Designing a nanobody against nucleoid-associated protein A2V71_04020

Let's begin with an arginine. It projects from a helix of our target, nucleoid-associated protein A2V71_04020 from the bacterial candidate phyla, and it offers a binder two things: a positively charged tip to pair with and a hydrocarbon stem to lean on. Beside that helix runs a strand of the target.

Here is the target sequence: MFDKAKQLYGLQKKARAIQKELKETEVEAKAANGLVSVVFNGEQHIQEVLIDESLLKPENKRDLEKALQQCVAEAISRVQAIASEKMKAIAGDLNIPGM

And here is the starting nanobody: QVQLQESGGGLVQTGGSLRLSCKASGRTSSIKIMAWSRQAPGKQREFVASIELDSGITYYSGSVKGRFTVSRDNAKETVYLQMNDLKPEDSAVYYCAAAENLRVYGLLEGYDYWGRGTQVTVSS

Everything you will hear about structures and binding comes from computation, with nothing measured. Residues are numbered sequentially along each chain, without an antibody numbering scheme.

Our arginine is target R78. In the starting model, the binder's CDR2 surrounds it: E52 forms a salt bridge with it, I57 rests against it and target E74, and Y59 touches it along with target V27 and I82. Binder T58, Y60 and G62 make backbone hydrogen bonds with target E28, E26 and E24, respectively, and the framework's K65 pairs with target E26. From CDR3, Y105 lies on target A81 and I82, while R103 and L107 meet target E85. Each step makes a mutation in the baseline, meaning the best design so far, and is judged against it.

We start in CDR2 with T58N, which is predicted to diminish binding. The threonine pairs its backbone with that of target E28, and the variant cannot be placed on the target reliably. Asparagine has the same backbone groups, so one possible cause is its weaker preference for an extended strand.

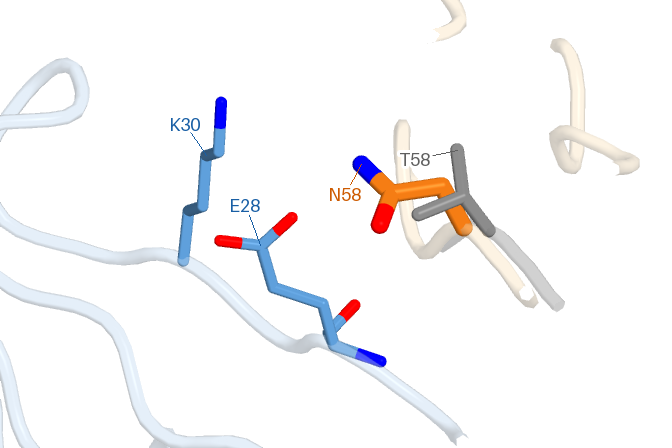
T58N beside target E28 and K30, with the old side chain in gray, the new one in orange and target residues in blue. Only one of the repeated predictions is pictured each time, with dashes for its possible hydrogen bonds; a bond that most other predictions lack is treated as absent in the text.

Next, E52Q is computed to be strongly unfavorable. Glutamine is about the size of glutamate but neutral, so it cannot keep the salt bridge to target R78, and no dependable binding mode emerges. That suggests the charge itself matters here.

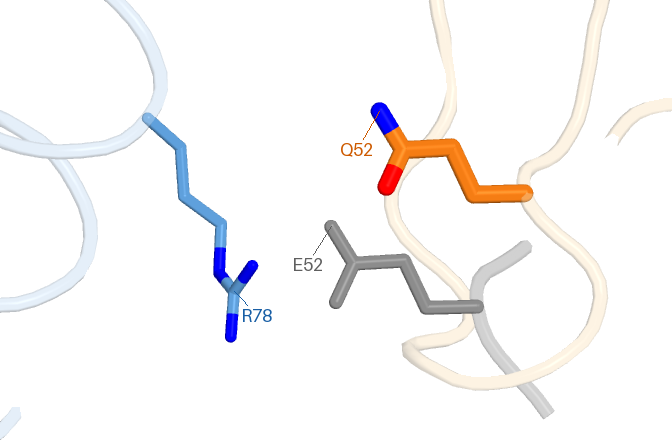
E52Q shown with target R78.

With S55N, predicted binding falls sharply. The serine only grazes target R78, and the variant's placement is uncertain, so the contacts don't explain a loss of this size.

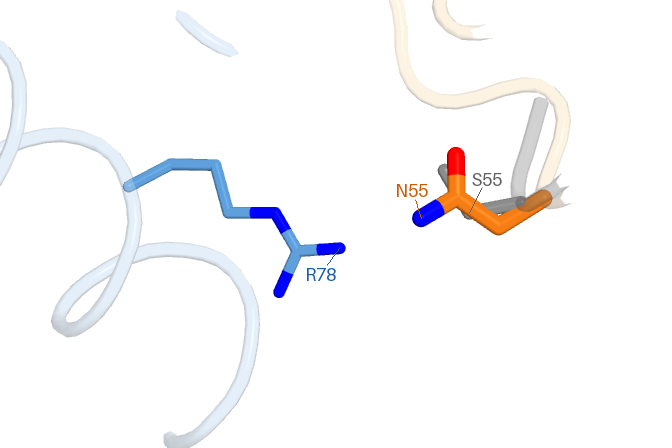
S55N laid onto the baseline pose, near target R78.

Now take Y59R, which is computed to be highly unfavorable. The tyrosine lies against target V27, R78 and I82, while the arginine variant gives no trustworthy complex. Plausibly, a positive charge is a poor match for two hydrophobic side chains and another arginine.

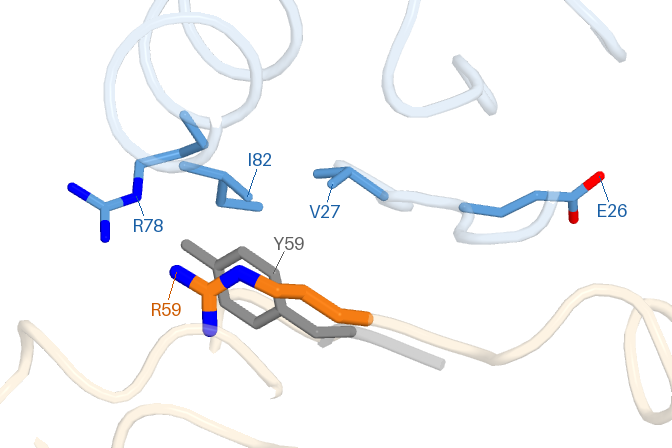
Y59R with target E26, V27, R78 and I82.

At the same position, Y59H is predicted to diminish binding, though less severely. Its orientation on the target is also unresolved. Histidine keeps a ring but is quite polar, and may be a worse partner than tyrosine for target V27 and I82.

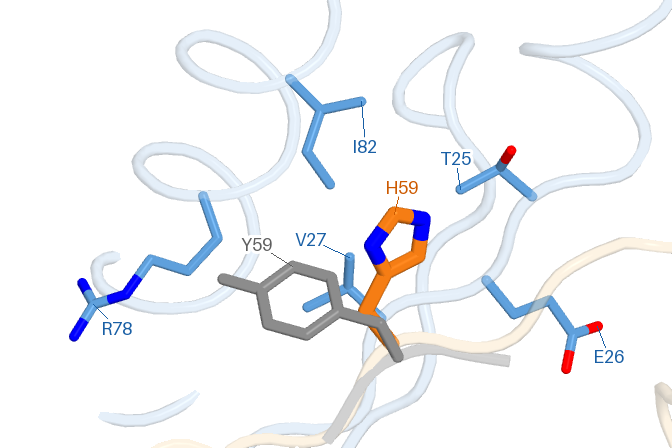
Y59H among target T25, E26, V27, R78 and I82.

Over in CDR3, G106S is computed to be unfavorable. The glycine makes only glancing contact with target K86, and the serine variant has no well-defined position. Perhaps the loop needs glycine's backbone freedom, or lacks room for a side chain.

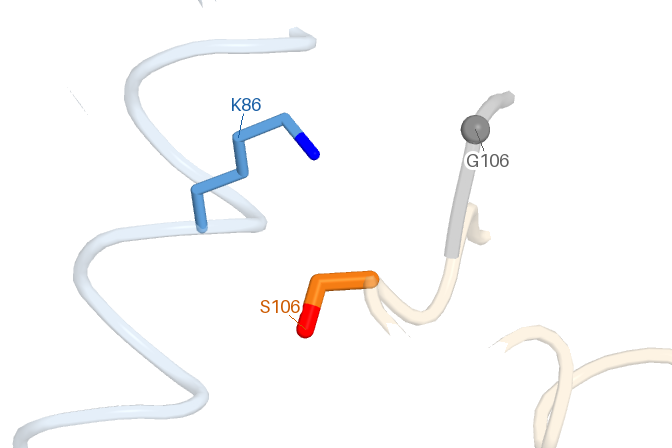
G106S superimposed on the baseline pose, beside target K86.

One residue along, L107N is predicted to diminish binding greatly. The leucine leans on target E85, and with asparagine the model cannot settle on a complex. Even charged residues have nonpolar stems, and a short amide probably covers such a surface poorly.

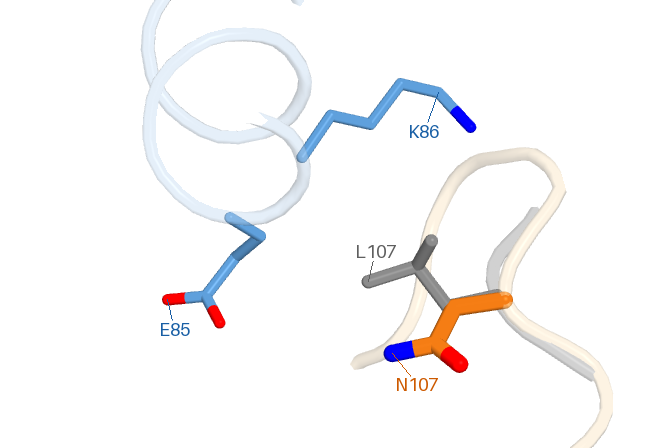
L107N laid onto the baseline pose, with target E85 and K86.

Back in CDR2, the computed effect of I57E is very unfavorable. The isoleucine packs against target E74 and R78, and the variant lacks a reliable fit. You might expect glutamate to pair with the arginine, but it would also sit near the acidic E74 and give up hydrophobic packing, which may cost more.

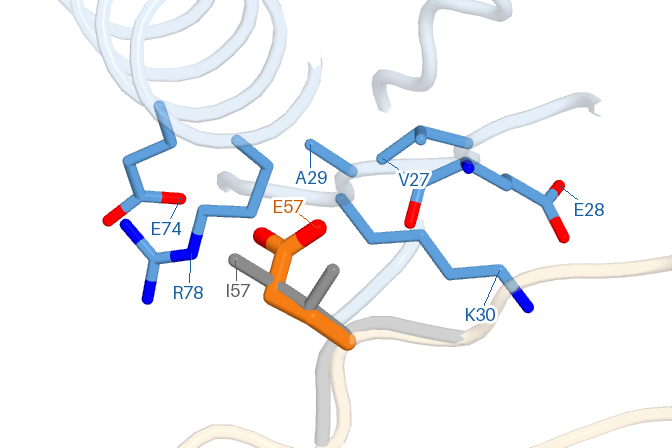
I57E on the baseline pose, with target residues including A29, E74 and R78.

Then comes G56M, and it is predicted to boost binding. Neither glycine nor methionine holds a steady contact with the target. Elsewhere, binder R103 stops packing against target E85 and comes near the like-charged target K88. None of this explains the gain. G56M is carried into the baseline.

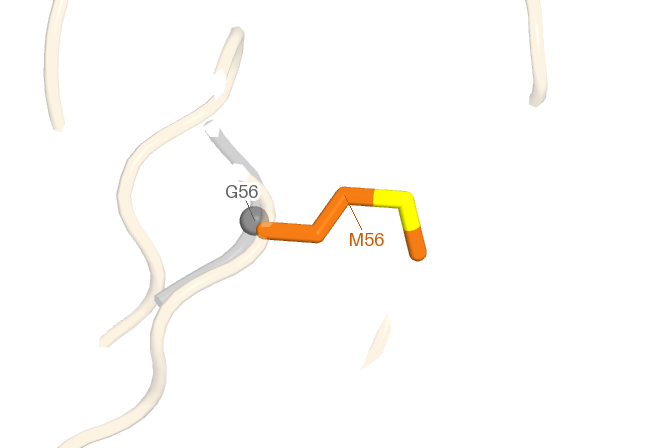
G56M, with no target residue close enough to be drawn.

On that baseline, R103D is computed to be about neutral. The arginine here has a salt bridge to target E85 but sits close to target K88. Aspartate loses both interactions and brings its own negative charge near E85. Either charge has an unfriendly neighbor, which may be why neither has a clear advantage. We keep R103.

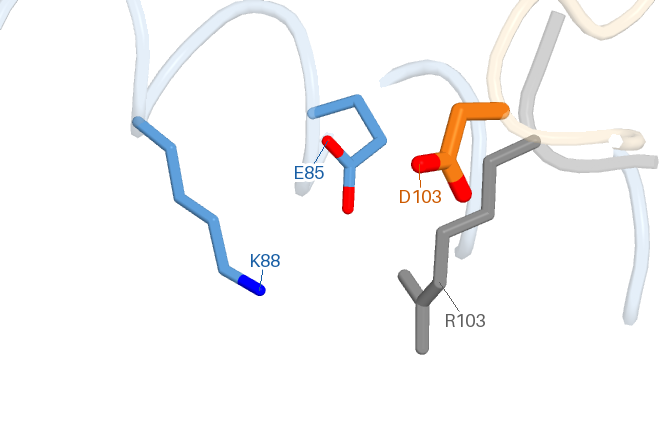
R103D with target E85 and K88.

For L107S, the prediction is greatly diminished binding. In this baseline the leucine rests on target K86, and the serine variant cannot be positioned with confidence. As with asparagine, a small polar side chain seems unable to replace leucine's nonpolar surface.

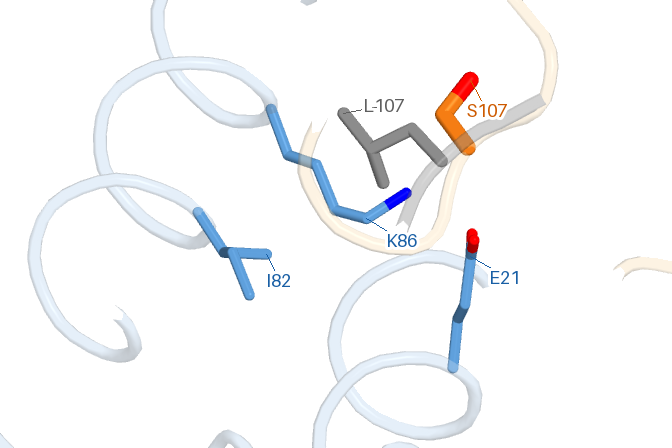
L107S overlaid on the baseline pose, near target E21, I82 and K86.

Y59I, in CDR2, is computed to be strongly favorable. Isoleucine keeps the tyrosine's contacts with target V27 and I82 and lets go of target R78. CDR3 gains too: the backbone of binder G106 now hydrogen-bonds to target K86, and binder L107 reaches target I82. My reading is that a compact, branched hydrocarbon fits this patch better than tyrosine, histidine or arginine, and lets CDR3 settle against the helix. The baseline becomes G56M/Y59I.

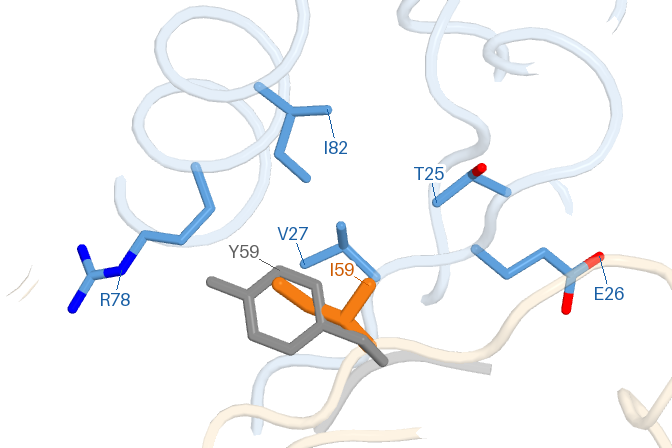
Y59I among target T25, E26, V27, R78 and I82.

The next step, L107Y, is predicted to diminish binding. Leucine touches target I82 and K86, whereas tyrosine lies on target A89, farther along the helix. The larger ring apparently cannot use the space that leucine fills.

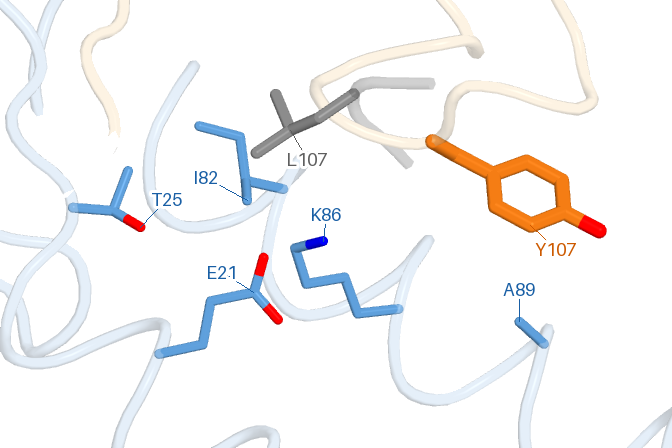
L107Y with target residues including I82, K86 and A89.

Nearby, Y105N is computed to be unfavorable. The tyrosine spreads over target R78, A81 and I82, but asparagine merely brushes R78 and I82. Binder L107 also loses its contact with target I82. So the ring probably both covers the helix and helps to position the rest of its loop.

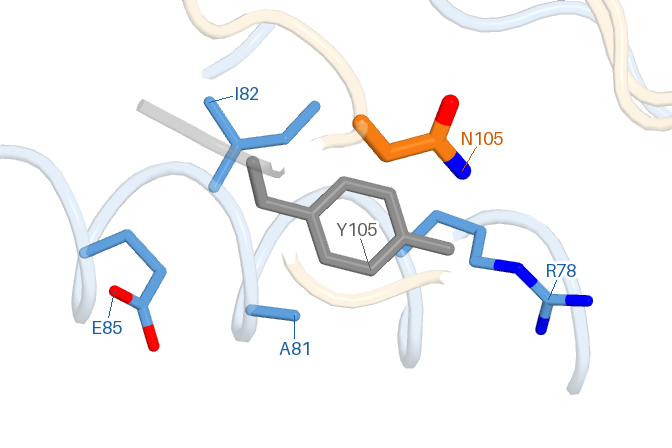
Y105N beside target R78, A81, I82 and E85.

What about L107I? It is predicted to diminish binding by a wide margin. The side chain's contacts move from target I82 and K86 to target E85 and K86, trading a hydrophobic partner for a charged one. Leucine and isoleucine differ only in where they branch, so shape appears to count here as well as hydrophobicity.

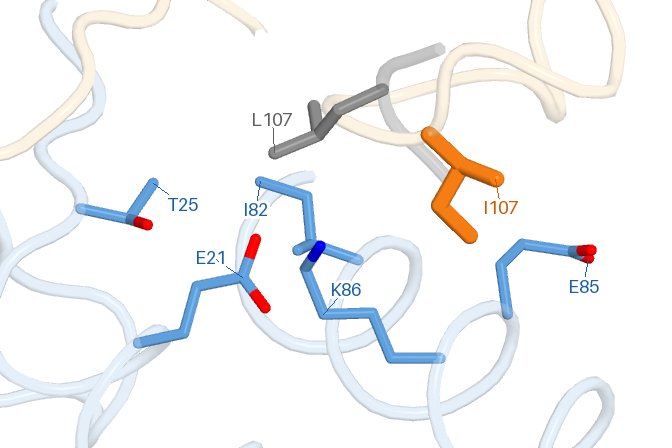
L107I with target residues including I82, E85 and K86.

Turning to I57R, we get a computed result that is highly unfavorable. The isoleucine now lies against target A29, E74 and R78, and the arginine variant finds no convincing arrangement. Both charges have fared badly here, which suggests that a spot flanked by an acid and a base is better served by nonpolar packing.

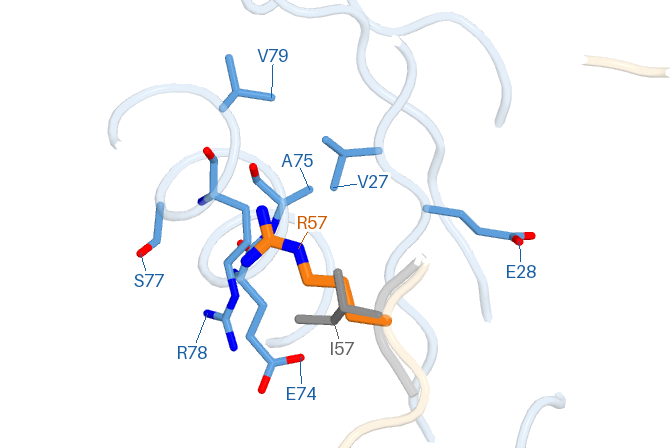
I57R laid onto the baseline pose, with target residues including V27, E74 and R78.

T58P is predicted to diminish binding drastically. The threonine has its backbone pairing with target E28 plus a further hydrogen bond to that residue, while the proline variant's binding mode is undetermined. Proline lacks an amide hydrogen and restricts the backbone, so it probably disrupts the pairing with the target strand.

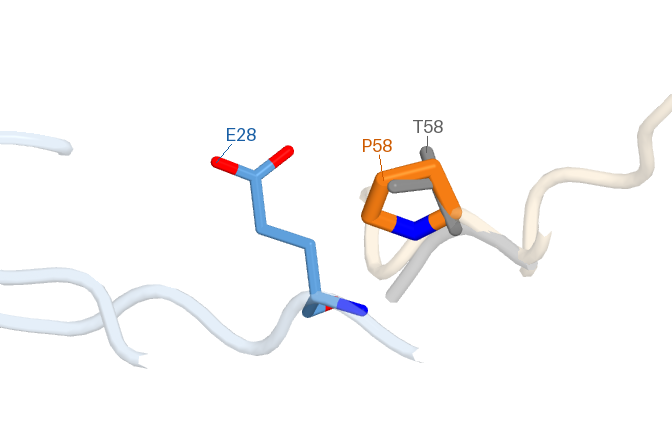
T58P superimposed on the baseline pose, next to target E28.

In the same place, T58Y is computed to be favorable. Tyrosine gives up threonine's extra hydrogen bond but preserves the backbone pairing, and it lies across target E28 and K30. Binder M56 now engages as well, making a backbone hydrogen bond with target K30 and packing against target K30 and N33. Unlike asparagine and proline, tyrosine is at home in a strand, and its ring may steady a longer stretch of pairing. The baseline is now G56M/T58Y/Y59I.

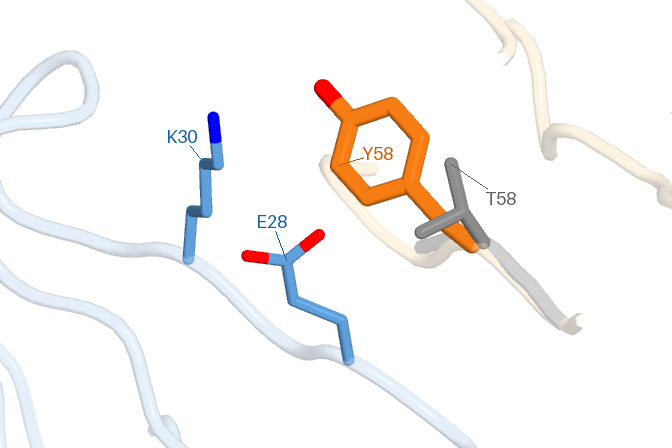
T58Y beside target E28 and K30.

With E52L, binding is predicted to diminish. Leucine packs against target R78 where glutamate made a salt bridge. Binder L102 gains a backbone hydrogen bond to that arginine, and binder Y105 reaches target E85. However, binder M56 loses target N33, and binder I57 loses target E74 and R78. The new contacts seem not to repay the losses, and together with E52Q this points to the value of the negative charge. E52 stays.

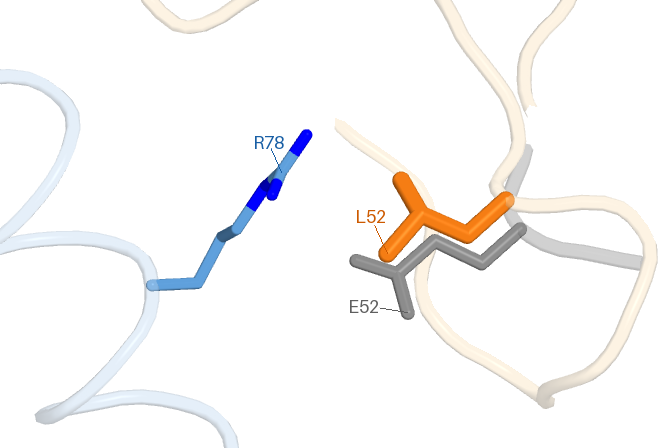
E52L shown with target R78.

The best design overall is therefore G56M/T58Y/Y59I. It is predicted to bind far better than the starting nanobody, and its interface is modelled with confidence.

Here is its sequence: QVQLQESGGGLVQTGGSLRLSCKASGRTSSIKIMAWSRQAPGKQREFVASIELDSMIYIYSGSVKGRFTVSRDNAKETVYLQMNDLKPEDSAVYYCAAAENLRVYGLLEGYDYWGRGTQVTVSS

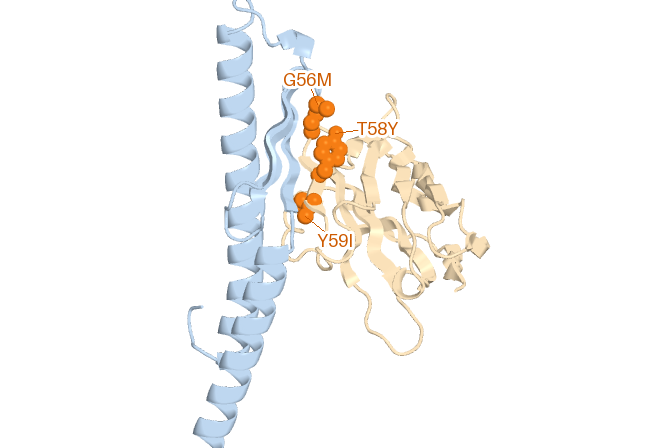
The whole final complex, with the target in pale blue, the binder in pale orange and the side chains of G56M/T58Y/Y59I as orange spheres.

So what does this target want from a binder? The predictions favor a backbone that pairs along its strand, with binder M56, Y58, Y60 and G62 meeting target K30, E28, E26 and E24, and binder K65 adding a salt bridge to target E26. Within that stretch they favor methionine over glycine at 56, an aromatic ring at 58, and branched hydrophobic side chains at 57 and 59, the latter resting on target V27 and I82. On the helix side, they favor a negative charge at binder position 52 for target R78, a broad ring at 105, glycine at 106, and leucine in particular at 107. Binder position 103 appears to tolerate either charge.

The predictions argue against asparagine or proline at binder position 58, a charge at 57, a charged or polar replacement at 59, and removing the charge at 52. They also disfavor exchanging S55 for asparagine, shrinking Y105, or altering the size or branching of L107. For the arginine we began with, the favored arrangement is an acidic partner for its charge and close nonpolar packing around it.